Scientist: The target is the 3-hydroxymyristoyl/3-hydroxydecanoyl-(acyl carrier protein) dehydratase from Desulfobacter: MTPSVEMADRSGPGYEVSKISMTEASIITARTIFAPESPWFDGHFPDNPIVPGIAQMSMIFDLMQRTMGPGVKLEGFKRVRFKQLIRPNTPISVLIKPAKKTPNRFEYQLTADQKVVCTGFIDIRIGQTVRPPEQGNRM

The starting nanobody, numbered sequentially rather than by an antibody scheme, is: QVQLQESGGGLVQAGGSLRLSCAASGNTSSIYAMGWYRQAPGKEREFVAAIAGGVLTDYADSVKGRFTISRDNAKNTVYLQMNSLKPEDTAVYYCASNLGDYWGQGTQVTVSS

Backbone model:
């Protein structure tokens, strides 16, 4: 049972995402998986493929864009802890929720094989660029 | 198609408060963010505040701490609570969806000294 990109090319994000949901309280859950063919394993490491920490962080930001809109901006990550290595074809459960008392900060955790493998915080913003209306119409 | 309708503008003395409302109708399922923008005479339209996902908010520095954006999930309506108003806040305030995909017609806010 392998989740796959159809005849995958290397133009995608390098992982599959499924079951994305967000509650009214902005709690986000998703399932993700890195296939062995993912370009994230190029050079990381020879004969010992491990999901890079940067790939995990990139995936968290991607999920924020998918749920909050493509225009959101990354402000940074904080307190990122990589607790376990993640191998190809390992299903990952993602949980992201608003941090208490800090606006626009979300805490996240990744779980694989029933163990927490990564935790951290991501700070984002909506972005402030404006495009004025065109003659009062928009298609 | 999305239609946006603002209300709540008016004349207020400096230090006062106003609450703007923007109701969205039409294809509201396409809306991931709603926001407020303003344009004073002789100036370009500028960002004021936005909300996405019900909890993610952003504010222009000039209004932070004085203005609060909020959303009523059930009514597809966004609000801008404007406190401690200053004459510099005088402008036409516009509601927009998705950072400018659709715009309302604007509501005048005038803050007198």
């Amino acid at each position: 049972m392998t989740p796959s990109v159809e005849m995958a090319d290397r133009s995608g994000p390098g992982y599959e995402v499924s079951k994305i949901s967000m509650t009214e309280a902005s709690i986000i859950t998703a399932r993700t998986i890195f296939a062995p063919e993912s370009p994230w394993f190029d050079g990381h490491f020879p004969d010992n493929p491990i999901v890079p920490g940067i790939a995990q962080m990139s995936m968290i930001f991607d999920l924020m864009q998918r749920t909050m809109g493509p225009g959101v901006k990354l402000e940074g990550f904080k307190r990122v802890r990589f607790k376990q290595l993640i191998r190809p074809n390992t299903p990952i459960s993602v949980l992201i929720k608003p941090a208490k008392k800090t606006p626009n900060r979300f805490e996240y955790q990744l779980t694989a094989d029933q163990k927490v493998v990564c935790t951290g915080f991501i700070d984002i913003r909506i972005g402030q660029t404006v495009r004025p209306p065109e003659q009062g119409n928009r298609m | 198609q999305v239609q946006l309708q603002e209300s709540g503008g008016g004349l207020v003395q400096a230090g006062g408060s106003l609450r703007l409302s923007c109701a969205a109708s039409g294809n509201t399922s396409s809306i991931y963010a709603m926001g407020w923008y303003r344009q004073a005479p002789g100036k370009e339209r500028e960002f004021v505040a936005a909300i996405a996902g019900g909890v993610l908010t952003d504010y222009a520095d000039s209004v932070k701490g004085r203005f609060t954006i909020s959303r009523d999930n059930a009514k597809n309506t966004v609000y801008l609570q404007m406190n401690s108003l200053k004459p510099e806040d005088t402008a036409v305030y516009y509601c927009a969806s998705n950072l400018g995909d659709y715009w309302g017609q604007g509501t005048q806010v005038t803050v007198s000294s």

Colleague: All the structures and effects here are computed predictions, and none has been confirmed by experiment.

Scientist: What does D101R do in the binder's CDR3?

Colleague: It is predicted to weaken binding greatly. D101 has no stable target contact in the starting design, yet with arginine the binder cannot be placed reliably. Target R131 and R138 lie nearby, so the reversed charge may be repelled. The parent sequence keeps D101.

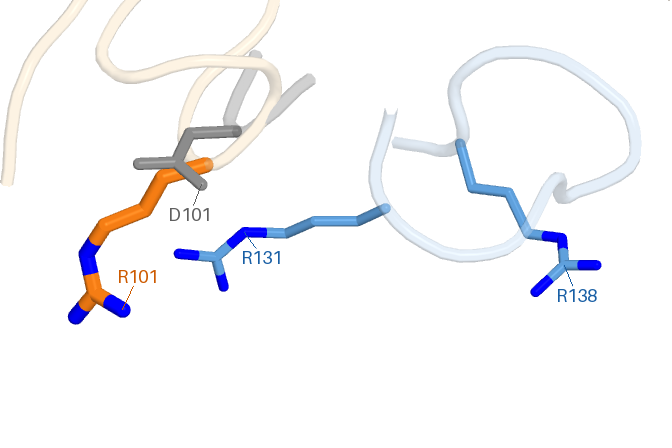
D101R is shown with the old side chain in gray, the new one in orange, and target R131 and R138 in blue. These views use one predicted model apiece and draw its polar contacts as dashes; the text counts only contacts that most of the models share.

Scientist: What about A33Y+G100S, in CDR1 and CDR3?

Colleague: The predicted effect is strongly negative, so neither is kept. Binder A33 has no consistent partner and G100 only grazes target R131, while the variant has no dependable binding position. Tyrosine may crowd the interface, or serine may restrict the loop, but their effects cannot be separated.

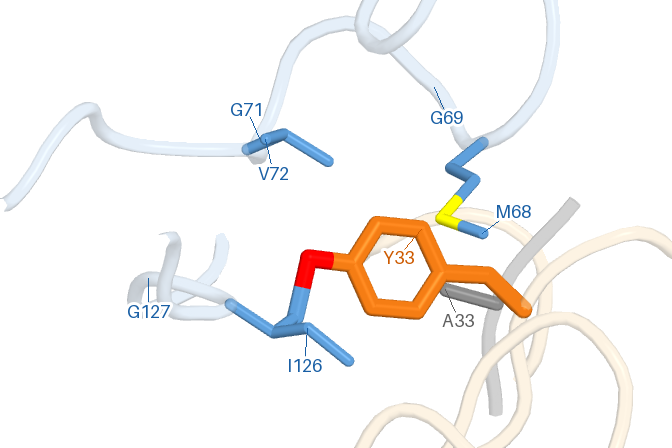
A33Y is shown with target M68, G69, G71, V72, I126 and G127.

Scientist: And G53N, in CDR2?

Colleague: Predicted affinity is essentially unchanged. The backbone of G53 hydrogen-bonds to target S26, whereas asparagine bonds to the backbone of target T67 and rests against M68. Binder V55 picks up a backbone bond to S26 but loses contact with target F106. The gains and losses seem to cancel, and G53 stays.

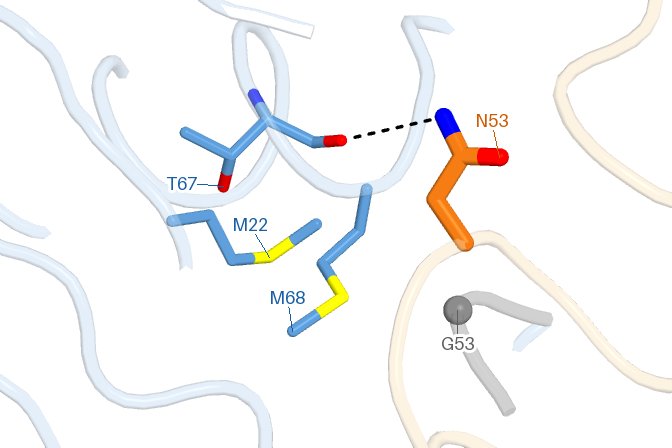
G53N appears beside target M22, T67 and M68.

Scientist: How does D58E+L99Q fare, across CDR2 and CDR3?

Colleague: This variant is predicted to bind more tightly and becomes the parent sequence. Like aspartate, E58 forms a salt bridge with target R125 and hydrogen-bonds to Q128 and the backbone of I126 and G127, but its longer chain also lies against R125. Binder Q99 replaces leucine's nonpolar contact with I126 by a hydrogen bond to that residue's backbone. Binder Y59 loses its backbone bond to Q128. Both new side chains plausibly suit an exposed target backbone, though neither can be credited alone.

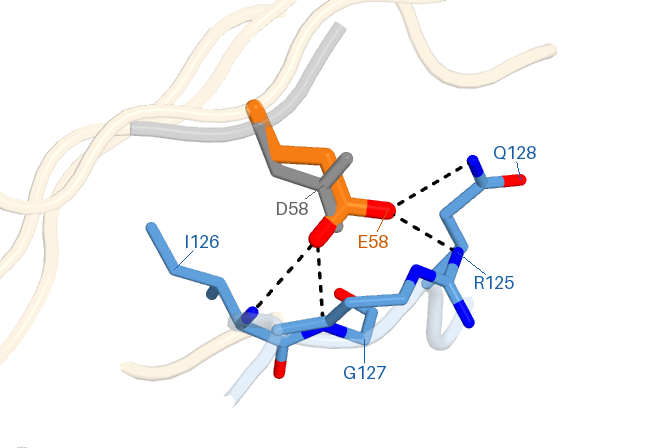
D58E is drawn with target R125, I126, G127 and Q128.

Scientist: What happens with A52V in CDR2?

Colleague: It is expected to reduce affinity sharply. Alanine's methyl group fits against target M68 and I126, and valine leaves the binder without a credible placement. The space is probably too tight for a larger side chain, even a hydrophobic one, so A52 stays.

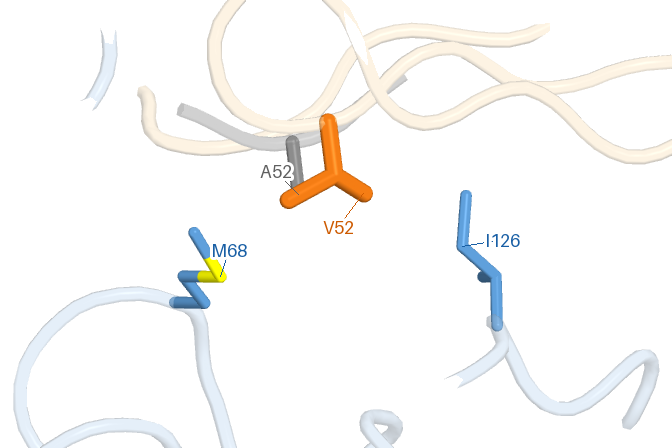
A52V is shown with target M68 and I126.

Scientist: And Y32K, in CDR1?

Colleague: That substitution is predicted to strengthen binding and joins the parent sequence. Tyrosine lies against target M68, G69 and P70, while lysine shifts to T67, M68 and G69, at the end of a helix. Binder W103 also regains a hydrogen bond to the backbone of target R131. Lysine makes no salt bridge, but its flexibility and positive charge may suit the helix end, where backbone carbonyls are typically exposed.

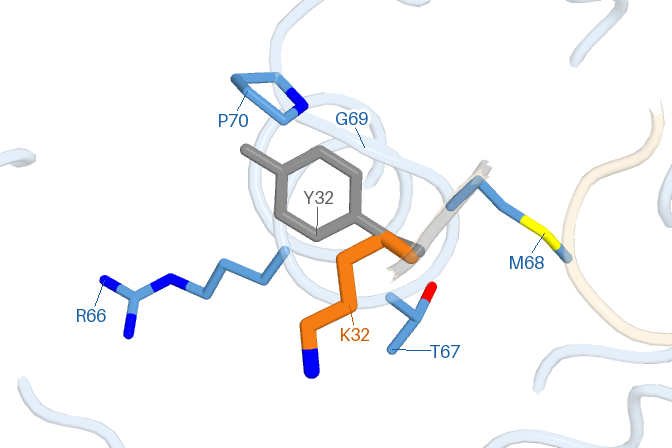
Y32K appears alongside target R66, T67, M68, G69 and P70.

Scientist: What does E58Y do?

Colleague: The variant is predicted to bind far more weakly and is set aside. E58 engages the whole target stretch from R125 to Q128, and with tyrosine no reliable complex emerges. A neutral ring cannot form the salt bridge and probably cannot reproduce the carboxylate's hydrogen bonds.

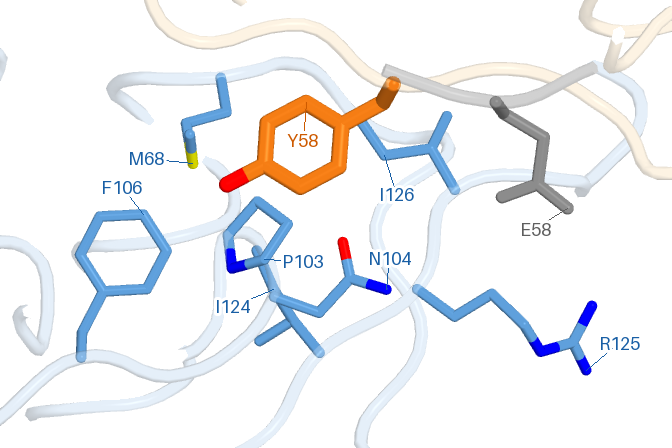
E58Y is shown among target residues including N104, F106, I124, R125 and I126.

Scientist: How about E58D+N98D?

Colleague: The predicted effect is large and negative, and the parent sequence stands. D58 only brushes target R125, I126 and Q128, while D98 in CDR3 loses the backbone hydrogen bond that N98 makes to target R131. Binder K32 also loses target T67, and binder W103 loses target P133. Aspartate at 58 makes good contacts in the starting design, so its shorter reach may not be the whole explanation.

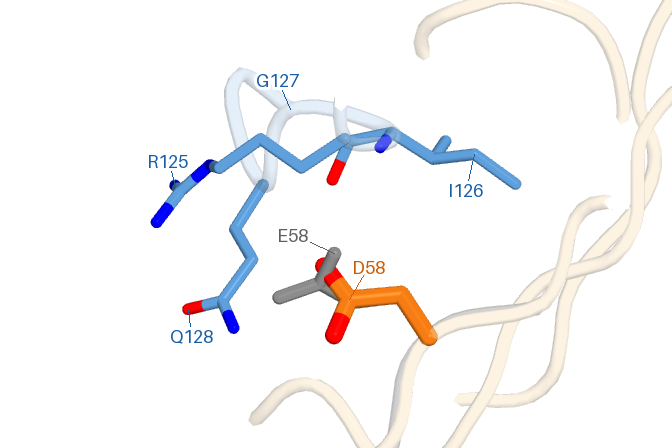
E58D is drawn beside target R125, I126, G127 and Q128.

Scientist: What about A52L+G54Y, both in CDR2?

Colleague: Together they are expected to reduce affinity severely, so both are dropped. In the parent sequence, A52 nestles against target M68 and I126, and the G54 backbone bonds to target S26. The variant cannot be positioned with confidence. Crowding by leucine would agree with A52V, although replacing the flexible glycine could also distort the loop.

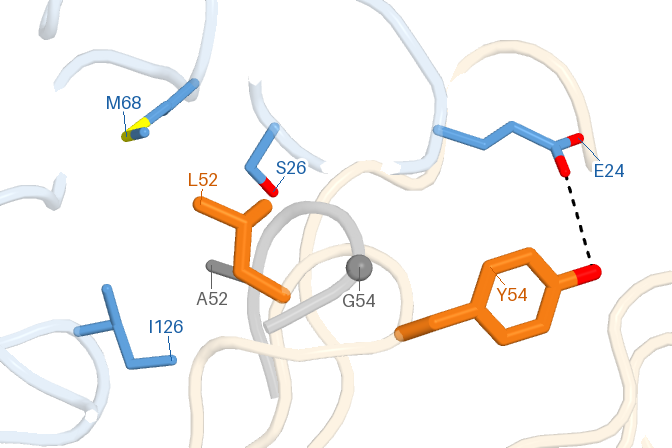
A52L+G54Y is shown with target E24, S26, M68 and I126.

Scientist: And E58K+G100L?

Colleague: This pair is predicted to weaken binding greatly and is not carried forward. No trustworthy arrangement emerges, but lysine would put a positive charge where glutamate pairs with target R125, making repulsion plausible. Binder G100 only skims target R131, and leucine there may add its own cost.

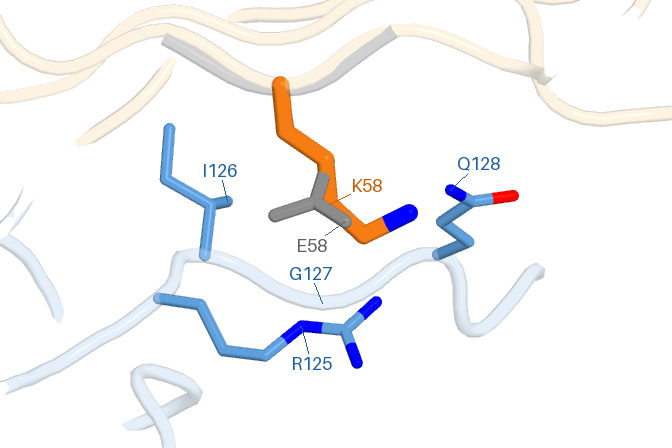
E58K is overlaid on the parent sequence's pose, with target R125, I126, G127 and Q128.

Scientist: What does A33I do in CDR1?

Colleague: The predicted effect is about neutral, so A33 remains. Alanine hardly reaches target M68, whereas isoleucine contacts target G69, G71 and I126. Binder W103 gains contact with target R131, but binder K32 loses target T67. There seems to be room here, though filling it brings no net benefit.

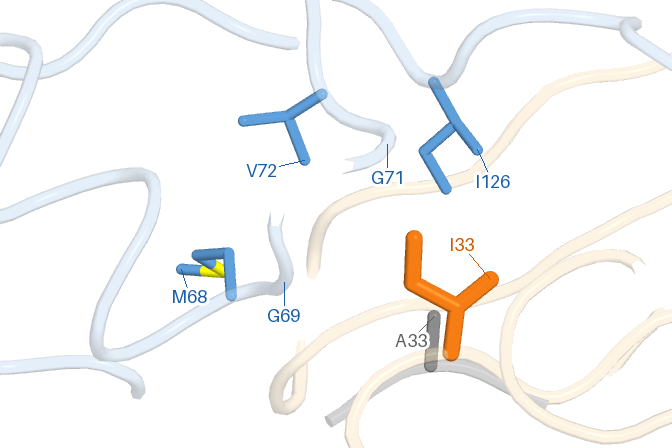
A33I appears with target M68, G69, G71, V72 and I126.

Scientist: How does G54P+L56A fare in CDR2?

Colleague: It is predicted to bind much more weakly, and neither substitution is kept. Proline touches target M22, E24 and S26 but loses glycine's backbone bond to S26. Binder L56 sits against target N104, I124 and I126, while alanine makes only glancing contacts. Binder V55 loses target F106, and binder N98 its bond to R131, although framework Y37 and F47 gain contacts with target G127. A stiffer loop, a smaller hydrophobic side chain, or both could be responsible.

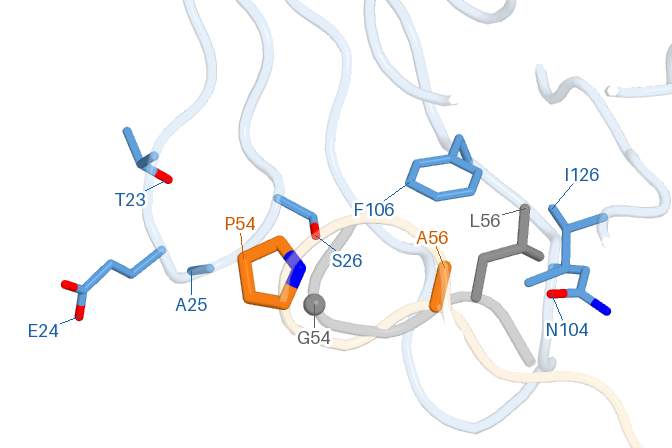
G54P+L56A is shown with target residues including E24, S26, N104, F106 and I126.

Scientist: What about N98D by itself?

Colleague: It is expected to reduce affinity sharply, so N98 stays. The backbone bond to target R131 disappears, and aspartate finds no lasting partner. Binder W103 also loses its bond to R131, and binder K32 its contact with T67. Since the original bond uses the binder's backbone, the new charge may act by rearranging CDR3. This substitution could account for much of the E58D+N98D result.

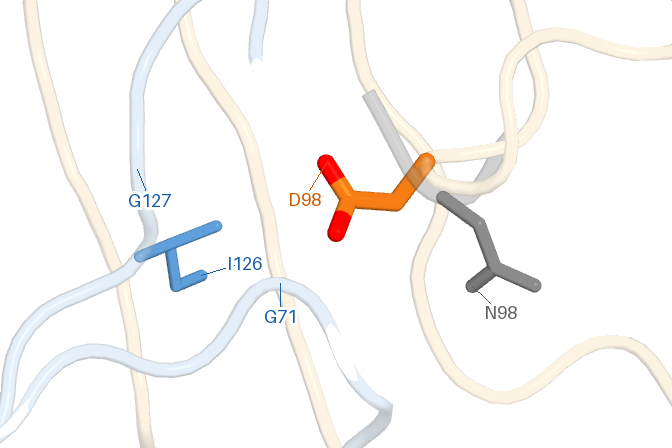
N98D is drawn with target G71, I126 and G127.

Scientist: And I51V+L56I, in CDR2?

Colleague: The predicted effect is negative, and the parent sequence is retained. Either residue at 51 scarcely meets target I126. Isoleucine at 56 keeps I126 but exchanges target N104 and I124 for M68 and F106, while binder V55 loses F106. Leucine's shape may fit this patch better, though an effect of I51V cannot be excluded.

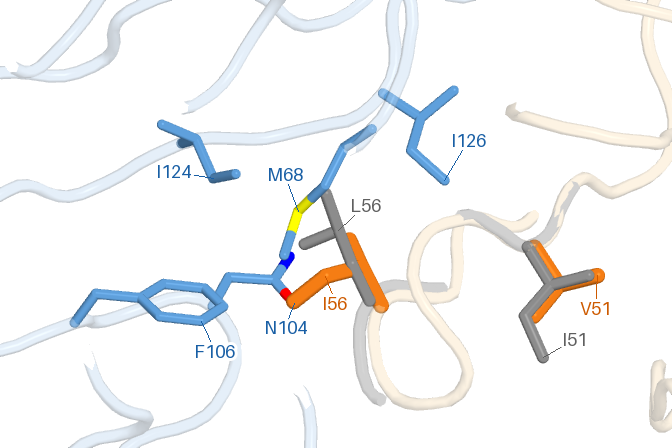
I51V+L56I appears with target M68, N104, F106, I124 and I126.

Scientist: What does E58R do?

Colleague: It is predicted to weaken binding drastically, so E58 stays. Glutamate's network with target R125 through Q128 gives way to an uncertain placement of the binder. As with the tyrosine and lysine variants, losing the carboxylate is the likely cause, and arginine may also repel R125.

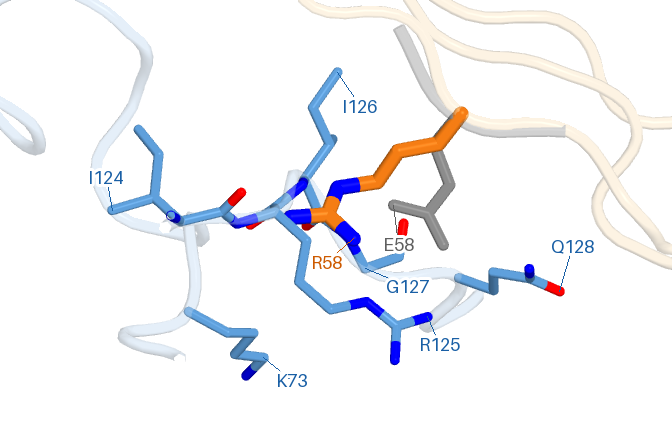
E58R is overlaid on the parent sequence's pose, with target K73 and I124 through Q128.

Scientist: Which design comes out best overall?

Colleague: The one carrying Y32K+D58E+L99Q. It is predicted to bind far more tightly than the starting nanobody, with moderate confidence in the modelled interface. Its sequence is: QVQLQESGGGLVQAGGSLRLSCAASGNTSSIKAMGWYRQAPGKEREFVAAIAGGVLTEYADSVKGRFTISRDNAKNTVYLQMNSLKPEDTAVYYCASNQGDYWGQGTQVTVSS

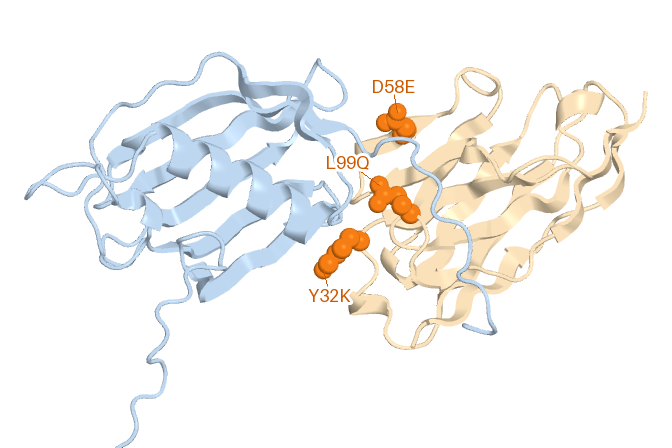
The whole final complex shows the target in pale blue and the binder in pale orange, with the Y32K+D58E+L99Q side chains as orange spheres.

Scientist: So what does this target want from a binder?

Colleague: The predictions favor a CDR2 fitted closely around target R125 to Q128. That means an acidic side chain at binder position 58, preferably glutamate together with glutamine at 99, to pair with R125 and hydrogen-bond to the target backbone. Small binder residues A50 and A52 meet target I126, hydrophobic V55 and L56 cover the patch around target F106 and I124, and the G54 backbone bonds to target S26.

Elsewhere, they favor lysine over tyrosine at binder position 32, against target T67 to G69. Binder N98, D101 and W103 hold target R131, with D101 forming a salt bridge in the final design, while framework Y37, R45 and F47 line the same target loop.

They argue against an aromatic or positive residue at binder position 58, extra bulk at 52, aspartate at 98 and arginine at 101. Changes at 54, 56 and 100 also look unfavorable, though they appear only in paired substitutions. Extra contacts alone, as with A33I, need not enhance predicted affinity.